# Designing a minibinder for archaeal ribonuclease P protein component 1

Target, ribonuclease P protein component 1: MQLNRKDVIRSELIGTTIKIVDSKNPSLIGNEGKIIDETKNSFKIAYNDKTKVVLKEQITFDIKFKNQTIRVDGKLFVGKPEDRIKK

Starting binder: SAKARRKRRIELMEIAEEEFEKHPKDEDGYWYAVMFLIIYFKVKEEATEEDEKEIERLKEKMKELARENPEVLELVESQ

All structures and binding effects here are model predictions, so experiments might show something different.

## Trial 1: E27W/Y30I/F41I

Would the binder bind better or worse after E27W/Y30I/F41I?

Result: Neither; predicted binding is similar. Binder Trp27 reaches target Val78 and Gly79, while Ile30 still meets target Leu76 and Ile41 keeps target Phe65, Gln68 and Ile70. Aliphatic side chains seem able to cover these nonpolar contacts. The starting design remains the reference, the design to beat.

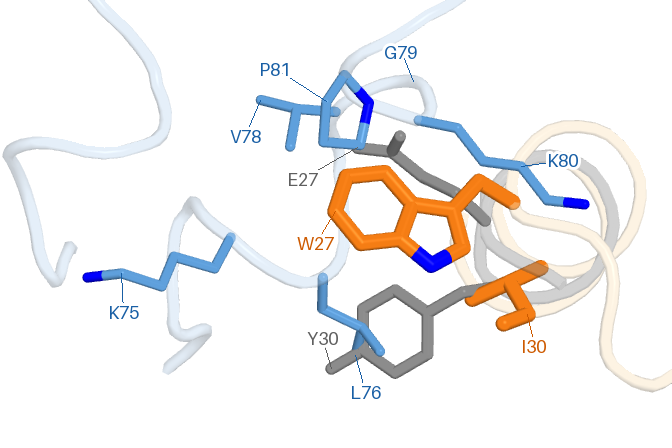
E27W and Y30I near target Leu76, Val78 and Gly79, with the old binder overlaid on the new pose (old side chains gray, new ones orange, target residues blue). Only one of the repeated predictions is pictured each time, with dashes for its possible hydrogen bonds; some don't hold up in repeat predictions, and the text doesn't count them.

## Trial 2: E18Q/E27Y/I39N

Does E18Q/E27Y/I39N bring stronger binding than the reference has?

Result: No, predicted binding weakens sharply. The variant cannot be placed reliably, so only the old contacts offer clues: binder Glu18 pairs with target Arg5, and binder Ile39 lies against target Glu12. Losing that charge and nonpolar surface may both hurt.

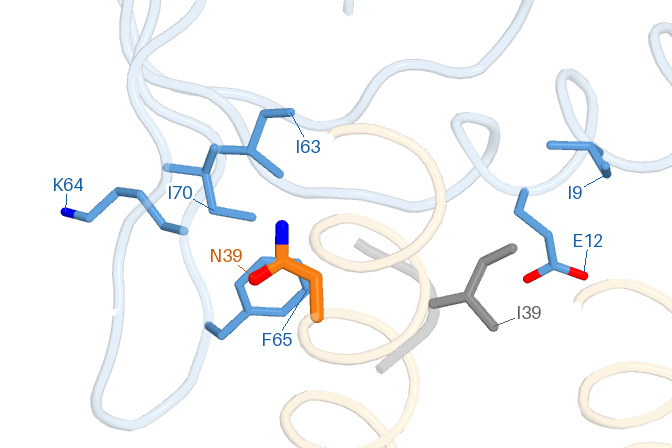
I39N overlaid on the earlier pose, near target Ile9, Glu12 and Phe65.

## Trial 3: F41H/K42R/E45D

Which direction does binding move with F41H/K42R/E45D?

Result: Nowhere; the prediction stays flat. Binder His41 keeps the phenylalanine's partners, and Asp45 still hydrogen-bonds to the backbone of target Lys66. Binder Arg42 preserves the salt bridge to target Glu12 and adds a bond to the backbone of target Ile14. Conserving the ring and both charges probably explains the tolerance.

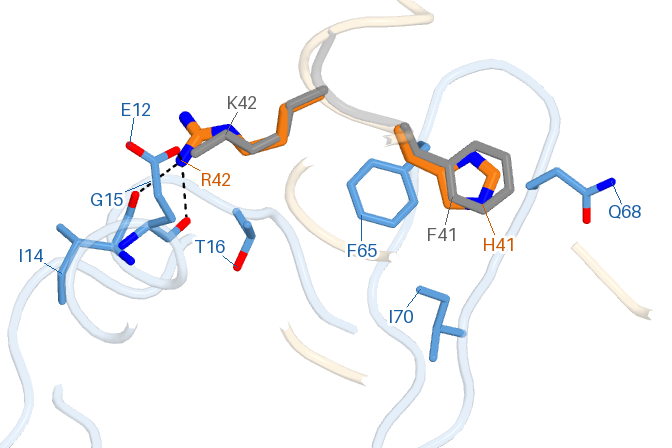
K42R and F41H with target Glu12, Ile14, Phe65 and Ile70.

## Trial 4: I15T/G29A/L37F

Does I15T/G29A/L37F undermine what the reference does well?

Result: No, it is predicted to build on it. Binder Thr15 touches target Arg5 and Ile9 as isoleucine does, while binder positions 29 and 37 still make little or no contact. Elsewhere, binder Tyr30 gains target Val72, Phe77 and a hydrogen bond to the Asp73 backbone. The benefit may be indirect, and no single mutation can be credited. This variant becomes the reference.

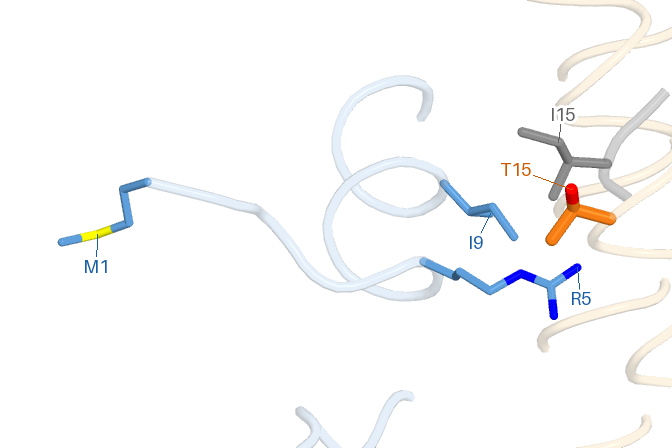
I15T beside target Arg5 and Ile9.

## Trial 5: R9E/T15K/W31D

Is the R9E/T15K/W31D variant a poorer binder than the reference?

Result: Yes, it is predicted to be far poorer, with no dependable pose. In the reference, binder Trp31 spans target Lys6, Ile9, Arg10 and Phe77, which a small aspartate could hardly do. Binder Glu9 may also repel target Glu12, formerly its salt-bridge partner, and Lys15 may repel target Arg5.

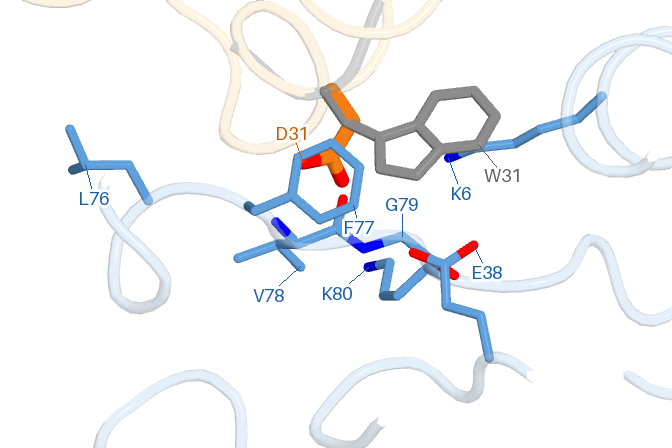
W31D overlaid on the earlier pose, near target Lys6, Glu38 and Phe77.

## Trial 6: T15I/F41L/K42Q

Would binding be better or worse after T15I/F41L/K42Q?

Result: Much worse, by prediction. Binder Ile15 and Leu41 keep the existing contacts. Binder Gln42 still bonds to the backbone of target Glu12 but cannot form the salt bridge, making the missing positive charge the likeliest cause.

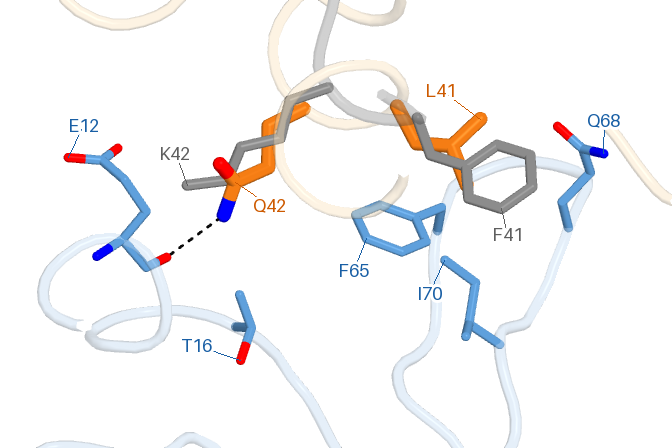
F41L and K42Q with target Glu12, Phe65 and Ile70.

## Trial 7: R8N/Y30R/M35I

Does R8N/Y30R/M35I produce stronger binding?

Result: No, modelled binding weakens. Binder Asn8 loses a salt bridge to target Glu12, and Arg30 retains only target Leu76 of the tyrosine's partners. Binder Met35 reaches target Ile9, Glu12 and Leu13, whereas branched Ile35 meets only Val8. The pose shifts, perhaps because several anchors loosen together.

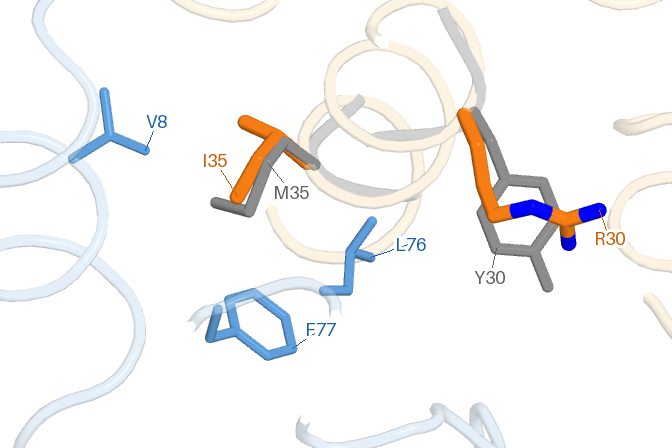
Y30R and M35I near target Val8, Leu76 and Phe77, with the old binder overlaid on the new pose.

## Trial 8: E19F/Y30D/F37L

Which way does binding move with E19F/Y30D/F37L?

Result: Steeply downward, in the model. Binder Phe19 gives up the salt bridge to target Arg5. Binder Asp30 only grazes target Leu76, and a short, charged group probably suits that nonpolar patch poorly. Closer contact between binder Leu37 and target Ile70 does not compensate.

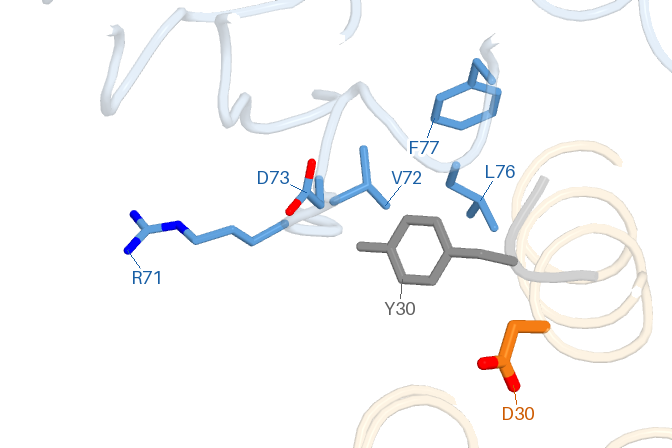
Y30D with target Val72, Asp73, Leu76 and Phe77.

## Trial 9: T15I/Y30E/K42Q

Does T15I/Y30E/K42Q undermine the reference's hold on the target?

Result: Yes, it is expected to. Binder Glu30 keeps target Leu76 but loses Val72, Phe77 and the Asp73 backbone bond. Binder Gln42 again lacks the salt bridge to target Glu12. Since binder Ile15 keeps its partners, the other two mutations are the likelier causes.

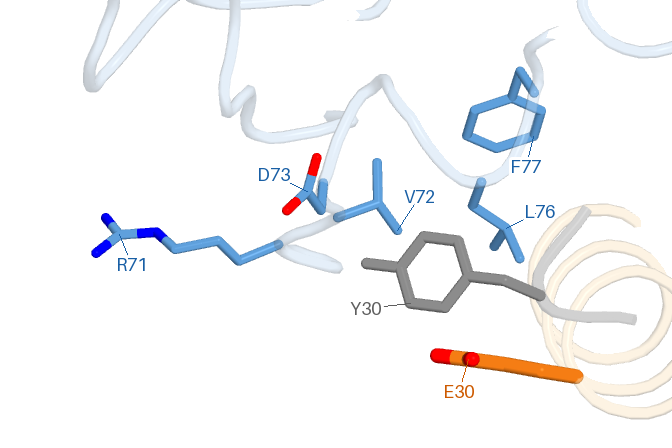
Y30E with target Val72, Asp73, Leu76 and Phe77.

## Trial 10: E17L/F37L/F41L

Is the E17L/F37L/F41L variant a poorer binder than the reference?

Result: No, it is a better one by prediction. Binder Leu17 has no lasting target contact, Leu37 only brushes target Ile70, and Leu41 keeps target Phe65, Gln68 and Ile70. Binder Glu27 newly meets target Val78, but the contacts do not clearly explain the gain. This variant becomes the reference, with position 37 back to its original leucine.

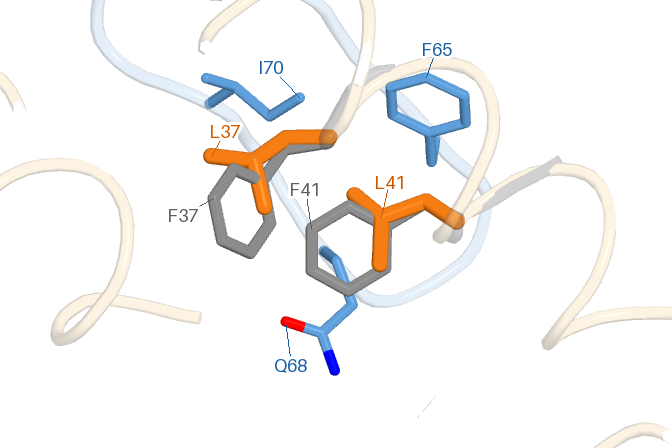
F41L and F37L beside target Phe65, Gln68 and Ile70.

## Trial 11: L12K/A16R/Y32Q

Would the binder fare better or worse after L12K/A16R/Y32Q?

Result: Worse, the model suggests. Binder Lys12 adds a salt bridge to target Glu12 and a hydrogen bond to Ser11, but binder Arg16 finds no stable partner. Binder Gln32 loses the tyrosine's contacts with target Lys6 and Ile9, and the pose shifts. The new polar bonds apparently cannot replace the lost packing.

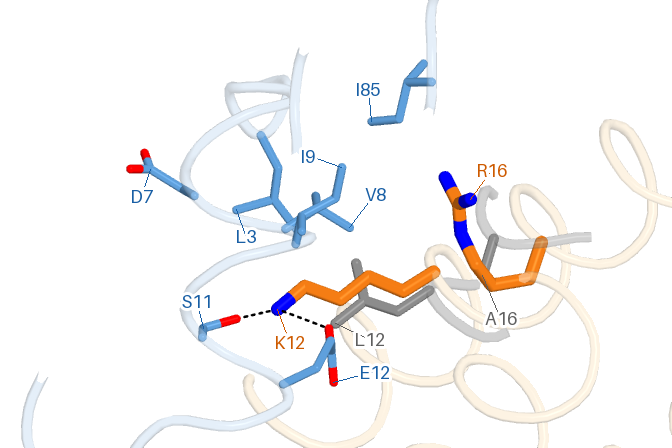
L12K and A16R near target Val8, Ile9, Ser11 and Glu12.

## Trial 12: E27D/E45W/Q79L

Does E27D/E45W/Q79L strengthen binding beyond the reference?

Result: No, computed binding weakens. Binder Asp27 seems too short to keep the glutamate's salt bridge to target Lys40 or its contact with Val78. Binder Trp45 and Leu79 trade bonds to the backbone of target Lys66 and Thr69 for bonds to Gln68. Binder Tyr30 also loses much of its grip, which may contribute.

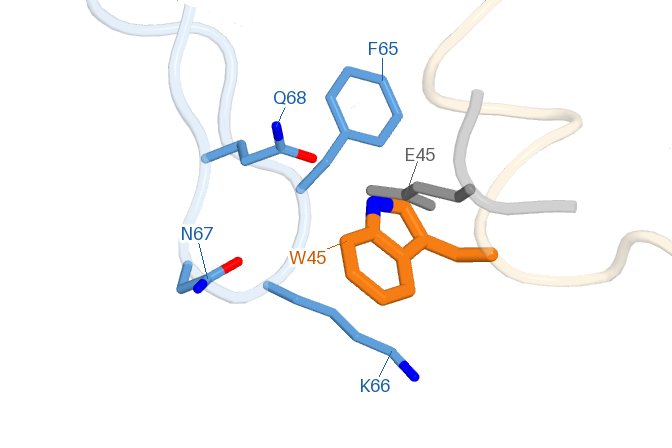
E45W with target Phe65, Lys66 and Gln68.

## Trial 13: A16P/E18D/K22P

In which direction does A16P/E18D/K22P move binding?

Result: Far downward, by prediction, and no reliable pose emerges. Both prolines fall in the binder's first helix and may distort it, since proline cannot donate a backbone hydrogen bond. Shortening binder Glu18 could also strain its salt bridge to target Arg5.

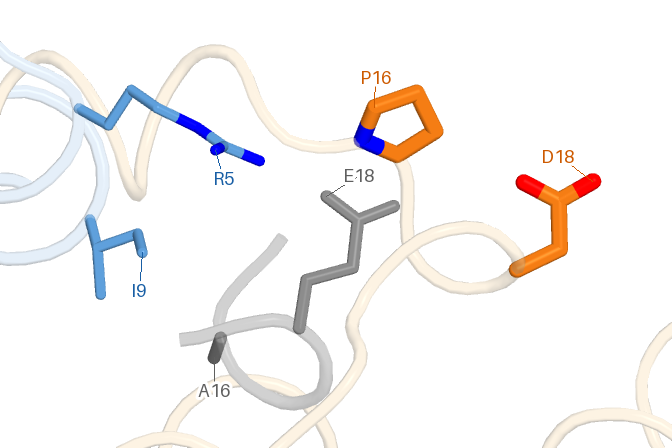
E18D and A16P overlaid on the earlier pose, near target Arg5 and Ile9.

## Trial 14: E19R/E27Q/L37Y

Does E19R/E27Q/L37Y undercut what the reference achieves?

Result: Yes, predicted binding falls. Binder Arg19 abandons target Arg5 for Leu3, plausibly through charge repulsion, and binder Glu18 loses its bridge to Arg5 too. Neutral Gln27 gives up target Lys40 and Val78, while binder Tyr37 remains peripheral.

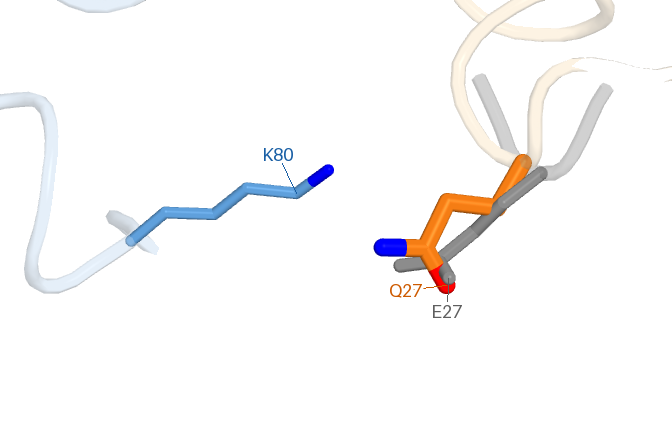
E27Q near target Lys80, with the old binder overlaid on the new pose.

## Trial 15: A16P/E18Q/K42R

Is the A16P/E18Q/K42R variant a poorer binder than the reference?

Result: Yes, it is modelled as poorer. Binder Pro16 rests against target Ile9 but may strain its own helix, and Gln18 loses the salt bridge to target Arg5. Binder Arg42 keeps its bonds to target Glu12 and is tolerated in trial 3, so it is less suspect.

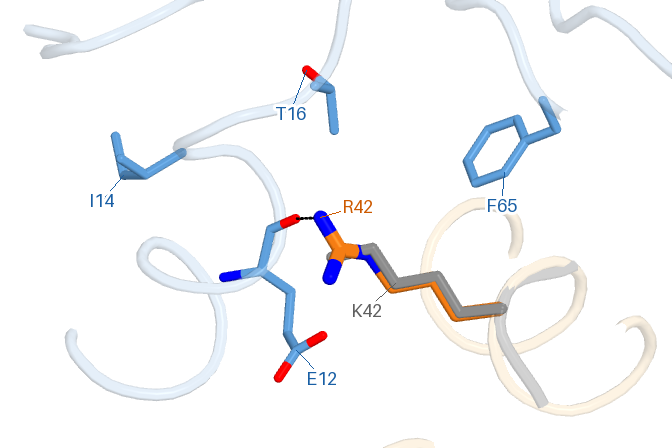
K42R with target Glu12 and Phe65.

## Trial 16: L12A/E45D/L75F

Would binding be better or worse after L12A/E45D/L75F?

Result: Far worse, according to the prediction. Binder Ala12 scarcely reaches target Val8 and Glu12, which leucine covers. Binder Asp45 keeps target Phe65 and Lys66, and binder Phe75 stays marginal. Lost bulk at position 12 is a plausible cause, alongside binder Tyr30 slipping from target Val72 and Asp73.

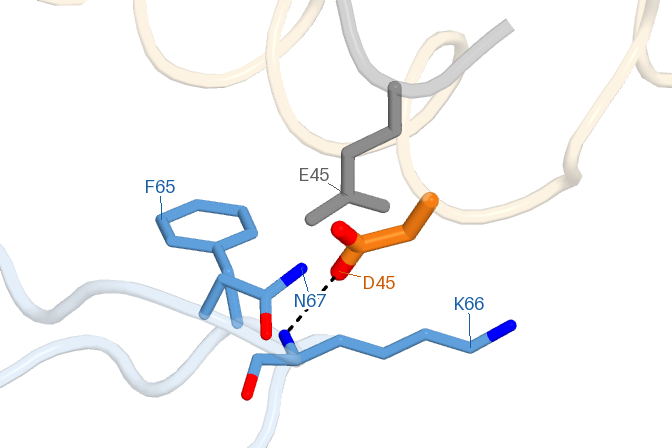
E45D beside target Phe65, Lys66 and Asn67.

## The final design

The best design comes from trial 10. It carries I15T/E17L/G29A/F41L and is predicted to bind better than the starting binder.

Final sequence: SAKARRKRRIELMETALEEFEKHPKDEDAYWYAVMFLIIYLKVKEEATEEDEKEIERLKEKMKELARENPEVLELVESQ

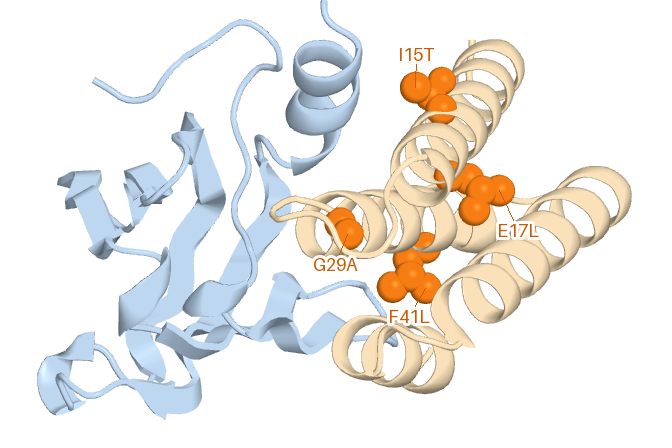
The final complex, with the target pale blue, the binder pale orange and the side chains that differ from the start as orange spheres.

## What this target wants

The predictions favor complementary charges: binder Arg9 and a lysine or arginine at 42 for target Glu12, binder Glu18 and Glu19 for target Arg5, and binder Glu27 and Asp28 for target Lys40 and Lys6, respectively.

They also favor substantial nonpolar or aromatic side chains. Binder Leu12, Trp31, Tyr32 and Met35 cover the target surface around Val8 and Ile9, while binder Tyr30 engages target Val72, Leu76 and Phe77. Binder Ile38 and Leu41 meet target Phe65, with no ring needed at 41, and an acidic residue at binder position 45 bonds to the backbone of target Lys66.

The predictions disfavor neutralizing or reversing the paired charges, placing a charge at binder position 30, shrinking the nonpolar anchors at 12, 31 and 32, and putting proline in the first helix. Because every trial combines mutations, each of these preferences is an inference.